# Fitting a helical minibinder to the loops of a cupin

The surface this minibinder covers on its target, a cupin type-2 domain-containing protein, is made mostly of loops, with a few strand residues alongside. It mixes aromatic rings with charged side chains. The structures here are modeled, so read every effect on binding as a prediction rather than a measurement.

Target: MSNAKDYPYATHLDVKFPGLSIVDVPALVRACTDRWYNQTLCRVNDSVVRLGVMEGEYHWHKHENDDEFFFVLEGHFIIDLEDRSIDLRPREGFVVPKGVVHCTRAPERAVILMVETAAVVPTGDA

Starting binder: PIDDADITLDDVSDPFARYRRLKRLFRRYLRQGKAGELDAAEMRRVFRRLIRLLVHEEEAAEDPALIRKLIALGHRMHRENRALMAEYERQARQ

Here is the predicted structure of the unmutated complex.
Amino acid sequence: MSNAKDYPYATHLDVKFPGLSIVDVPALVRACTDRWYNQTLCRVNDSVVRLGVMEGEYHWHKHENDDEFFFVLEGHFIIDLEDRSIDLRPREGFVVPKGVVHCTRAPERAVILMVETAAVVPTGDA
Amino acid sequence: PIDDADITLDDVSDPFARYRRLKRLFRRYLRQGKAGELDAAEMRRVFRRLIRLLVHEEEAAEDPALIRKLIALGHRMHRENRALMAEYERQARQ
């Protein structure tokens, strides 16, 4: 039964790289053994940059107050909207605006960056 | 015949019963689509409505077992709808 492979979702909010540090994405990707793992790399003003190492399907959802930018580093990442699918290849990006219902999936292992507002500081204390 | 007014969970209060009702609505939609009773615009409209209900239920759900069921239902709905739409488009080209 394939359901167990479709459910391990986690978002890790601790910021891994402070300012003036090289963001070592290759090392994080090499260390990652999870099928769907979302971690926070760095903070830029009121936003964060996150890294996803992903294979499988997330759930349908929306973010009422936050846009979400996706940018593909490796693999094949699909954003399913209510009326169409967005197929992203490496070095392509897409913004899902606030309030837009979507589901993300990676038919094979993909590595993506995400940019979105930091949940704890929505006003942006730069 | 299924239309937007029929696609509702408002008269069902129990979250697991709402999940089961959503599942039945999707199966009815799928059957009607396969039978040629809906055109492409109708199928897109109904599917959009069903997905919005699913997301609302996911946002409201507190029971982990229900959350897992809703996630699985969403995957199934999307997979089967993609297959339905692909078959519809294939037949339209012939």

The 94-residue binder faces the target with its second and third helices. Each mutant is built on and compared with the template, meaning the best design so far.

## 1. I71E

The predicted interaction between the target and the I71E variant suffers badly. In the template, Ile71 on helix 3 rests against the target's Tyr7, Tyr9 and His59, whereas the mutant has no reliable docking position. A carboxylate is probably too costly to bury among these rings.

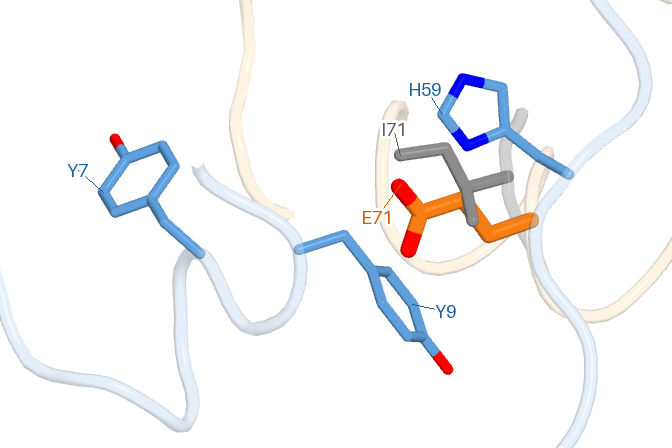
I71E beside target Tyr7, Tyr9 and His59, with the old side chain gray, the new one orange and target residues blue. The close-ups each come from a single predicted structure, whose polar contacts are dashed; the text counts only contacts that most of the models share.

## 2. I51A+H78A

The binder with I51A+H78A should bind much less avidly than the template. Ile51 on helix 2 and His78 on helix 3 both touch the target's Trp60, and His78 also hydrogen-bonds to target Asp80. With two alanines, the model cannot place the binder with confidence. Lost packing around the tryptophan is a plausible cause, but either substitution could be responsible.

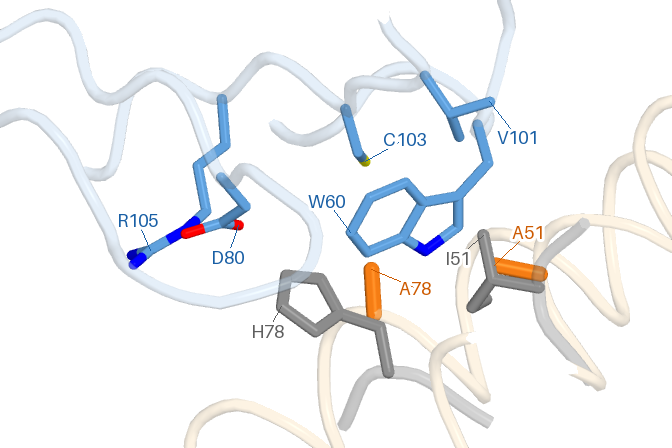
I51A+H78A with target Trp60, Asp80, Val101, Cys103 and Arg105.

## 3. V55Y+R82D

So here's the deal with V55Y+R82D: it is predicted to bind far worse. The binder's Val55 nestles against target Trp60, His61 and Val101, while its Arg82 lies near the like-charged target Arg105. Aspartate looks like a sensible partner for that arginine, yet no convincing complex forms. Tyrosine may overfill the valine's space, though the two effects cannot be separated.

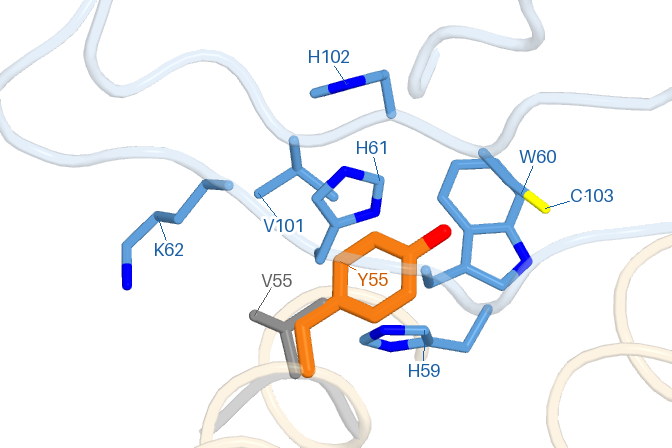
V55Y, laid onto the template's pose, near target Trp60, His61 and Val101.

## 4. E58L+H75N

According to the prediction, E58L+H75N binds better than the template. On helix 2, Leu58 gives up the glutamate's hydrogen bond to target His59 but still lies against it, and its backbone now bonds to target Lys5. On helix 3, Asn75 stays against target Glu57 without the histidine's hydrogen bonds to the backbone of Glu57 and Tyr58.

Leucine may be cheaper to bury than glutamate, but neither substitution is tested alone. This mutant becomes the template.

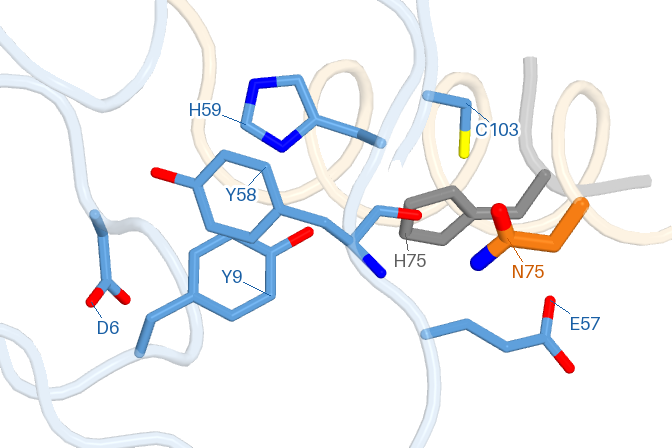
H75N near target Glu57, Tyr58 and His59.

## 5. L54Y

If the binder takes on L54Y, its engagement with the target will likely be severely impaired. Leu54 on helix 2 leans on target Trp60, and with tyrosine there the docking becomes uncertain. Aromatic rings can stack well, but this one probably lacks the room.

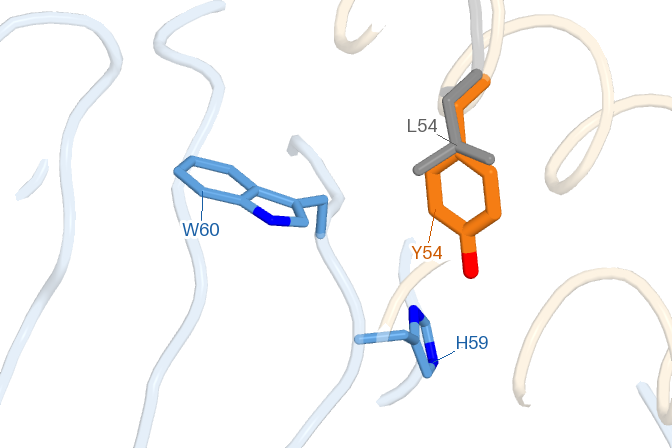
L54Y next to target His59 and Trp60.

## 6. R48M+R52I

The R48M+R52I pair sharply reduces predicted affinity. Both helix 2 arginines lie against target Glu82, with Arg52 forming a salt bridge. Met48 still touches Glu82 and also reaches target Trp60, but Ile52 finds no lasting partner. The binder's Leu54 also leaves Trp60. The extra hydrophobic contact apparently cannot make up for losing positive charge beside the glutamate.

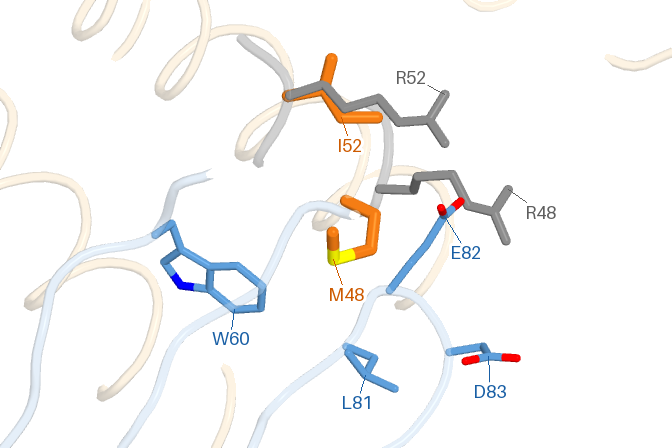
R48M+R52I with target Trp60, Leu81, Glu82 and Asp83.

## 7. P64S+I67V

The modeled interaction between the target and P64S+I67V benefits. Both positions sit early in helix 3, facing the target's N-terminal loop. Ser64 only grazes target Asp6, where proline made fuller contact, and Val67 keeps isoleucine's contacts with target Lys5 and Tyr7. The binder's Arg82 stops pressing on target Arg105. These small shifts do not clearly explain the gain. Both substitutions join the template.

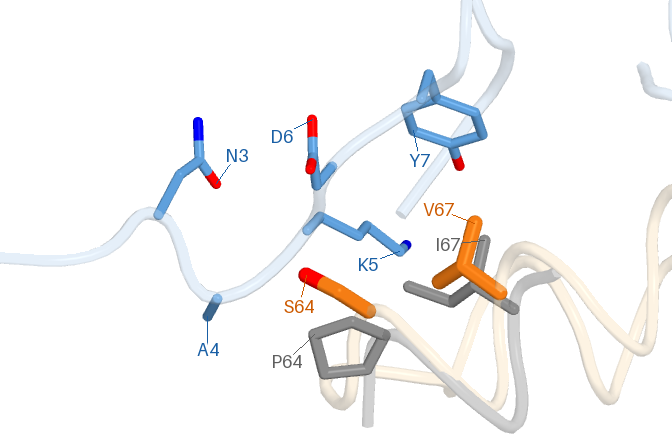
P64S+I67V beside target Lys5, Asp6 and Tyr7.

## 8. V55L+E59K

The binder with V55L+E59K should bind far less avidly than the template. Leu55 keeps valine's contacts with target Trp60 and His61 and extends to Val101 and Ala126. Lys59 removes a like-charge pairing with target Asp125, but also the salt bridge to target Lys62.

The binder's Arg52 now sits near Lys62 too, and Phe47 replaces Leu54 against Trp60. Too much positive charge around Lys62 could outweigh the added contacts, although the larger leucine may also contribute.

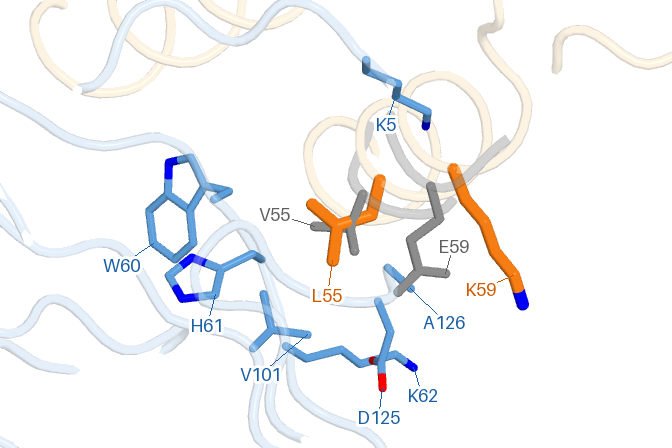
V55L+E59K with target Trp60, His61, Lys62, Val101, Asp125 and Ala126.

## 9. R48E+I51R

Here's the deal with R48E+I51R: predicted binding is much worse. The template sets Arg48 against target Glu82 and Ile51 against target Trp60, while the mutant has no dependable bound arrangement. It would put an acid beside an acid and a long, charged side chain in a hydrophobic spot, and either could be enough.

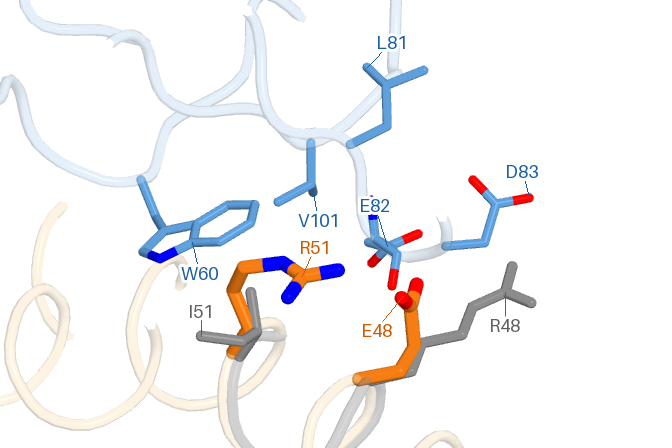
R48E+I51R, laid onto the template's pose, near target Trp60 and Glu82.

## 10. A61S+S64P

According to the prediction, A61S+S64P binds about as well as the template. Position 61, in the loop between helices 2 and 3, hydrogen-bonds to target Lys5 through its backbone, which serine does just as alanine does. The restored Pro64 settles against target Asp6, while the binder's Leu58 loses touch with target His59. The template stays as it is.

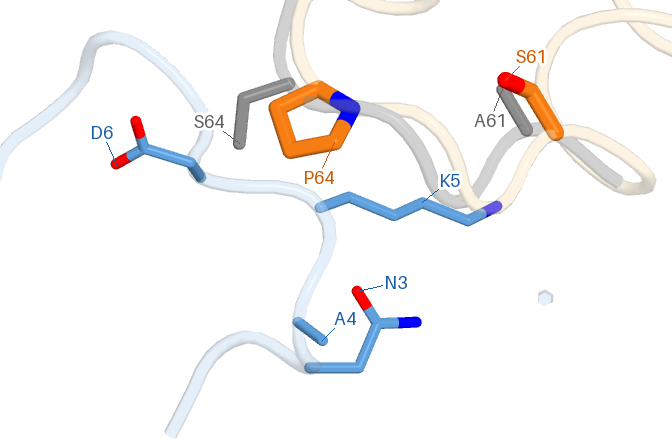
A61S+S64P beside target Asn3, Ala4, Lys5 and Asp6.

## 11. R52K+V55T

If the binder takes on R52K+V55T, its engagement will likely be greatly weakened. Lys52 keeps the positive charge but loses the salt bridge to target Glu82. Thr55 trades target Trp60 and His61 for Ala126. Along helix 2, Arg48 leaves Glu82, and Ile51 and Leu54 leave Trp60.

New helix 3 contacts, including a hydrogen bond from Asn75 to target Glu57, do not compensate. Arginine's reach, valine's nonpolar surface or both seem to keep helix 2 seated.

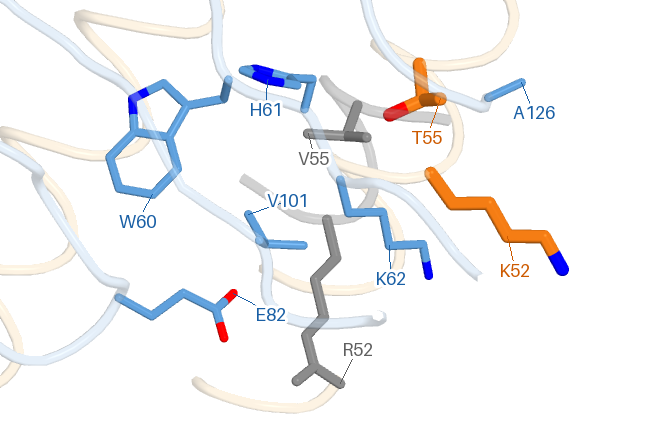
R52K+V55T with target Trp60, His61, Glu82 and Ala126.

## 12. S64P

The S64P substitution is roughly neutral for predicted affinity. Proline again makes fuller contact with target Asp6 than serine does, to no clear benefit, so the template keeps Ser64. Since undoing P64S costs little or nothing, I67V is the likelier source of the gain in mutant 7.

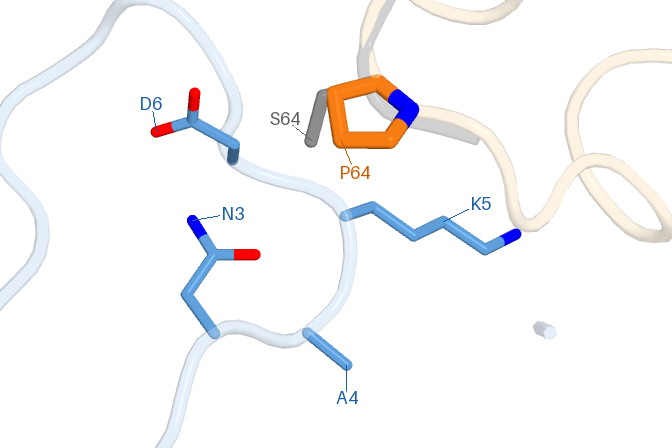
S64P next to target Asn3, Ala4, Lys5 and Asp6.

## 13. E59V

The predicted interaction between the target and E59V suffers. Val59, at the end of helix 2, keeps the backbone hydrogen bond to target Lys5 and touches target Asp125 and Ala126, but cannot form a salt bridge with Lys62. The binder's Leu54 also slips off target Trp60. In line with mutant 8, glutamate's attraction to Lys62 seems worth its repulsion from Asp125.

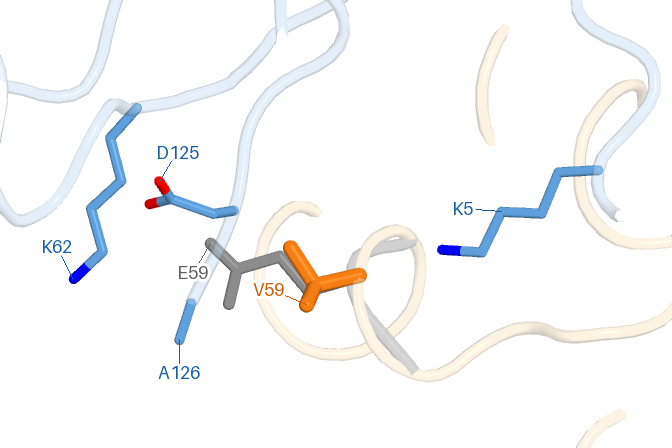
E59V with target Lys5, Lys62, Asp125 and Ala126.

## 14. R68K+I71Y

The binder with R68K+I71Y should bind much less avidly than the template. Arg68 on helix 3 only brushes target Asp6, while Ile71 fits against target Tyr7, Pro8 and His59. The mutant cannot be docked with confidence. Tyrosine is the likelier culprit, as it adds bulk at a closely packed position, though it is not tested alone.

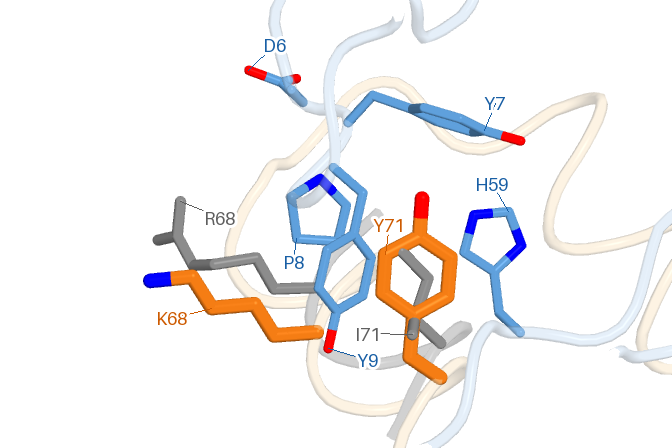
R68K+I71Y near target Asp6, Tyr7, Pro8, Tyr9 and His59.

## 15. L54Y+R68L

The deal with L54Y+R68L is that it is expected to bind far worse. It alters Leu54's contact with target Trp60 and Arg68's light touch on target Asp6, and no credible complex emerges. L54Y has this effect by itself in mutant 5, so we learn little about Leu68 except that it offers no rescue.

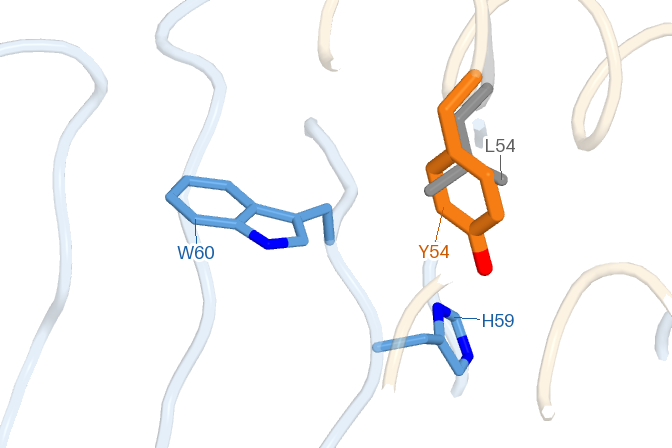
L54Y beside target His59 and Trp60.

## 16. H78G

According to the prediction, H78G binds far better than the template. His78 lies against target Trp60 and Asp80, whereas glycine hardly touches Trp60. Its neighbors make the gains: the binder's Arg82 forms a salt bridge with Asp80, Asn75 hydrogen-bonds to target Glu57, and Phe47 takes over from Leu54 against Trp60.

Removing the ring probably lets helix 3 settle closer and opens Asp80 to the arginine. That points to I51A as the problem in mutant 2, although alanine is not glycine and the template has since changed. H78G is carried forward.

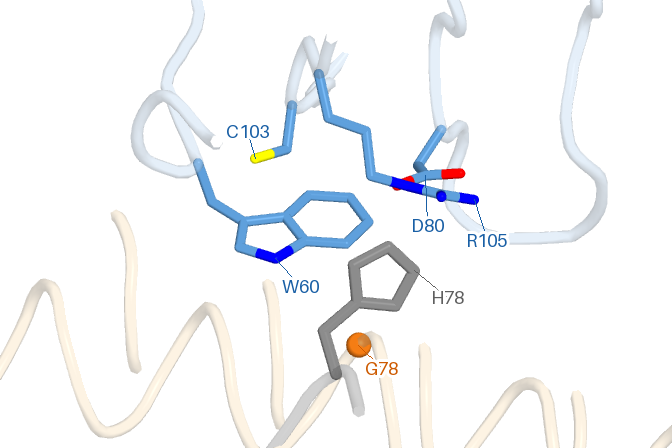
H78G with target Trp60, Asp80, Cys103 and Arg105.

## What this target wants

The best design carries E58L+P64S+I67V+H75N+H78G. It is predicted to bind far better than the starting binder, with a confidently modeled interface.

Final binder: PIDDADITLDDVSDPFARYRRLKRLFRRYLRQGKAGELDAAEMRRVFRRLIRLLVHELEAAEDSALVRKLIALGNRMGRENRALMAEYERQARQ

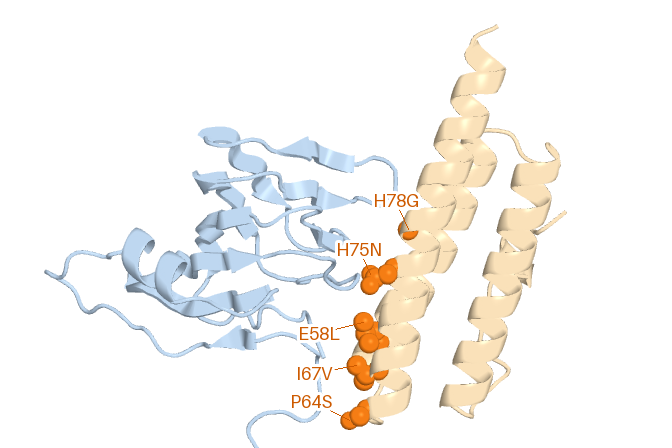
The final complex, with the target pale blue, the binder pale orange and side chains that differ from the start as orange spheres.

The predictions favor a close, nonpolar fit around the target's Trp60. The binder's Phe47, Ile51 and Val55 supply it, and the Gly74 backbone adds a hydrogen bond. Glycine is preferred to histidine at binder position 78. Toward the target's Tyr7 and His59, aliphatic side chains do well: Leu58, Val67 and Ile71.

Around that core, the models favor matched polar partners. Binder Arg48 and Arg52 face target Glu82, Glu59 pairs with target Lys62, Arg82 with target Asp80, and Asn75 with target Glu57. Arg68 also ends up bridging to target Asp6. Position 64 accepts either serine or proline.

The predictions argue against tyrosine at binder position 54, an acid at 71 and losing the acid at 59. On the weaker evidence of paired substitutions, they also discourage tyrosine at 55 or 71, a tiny or charged residue at 51, and replacing Arg52.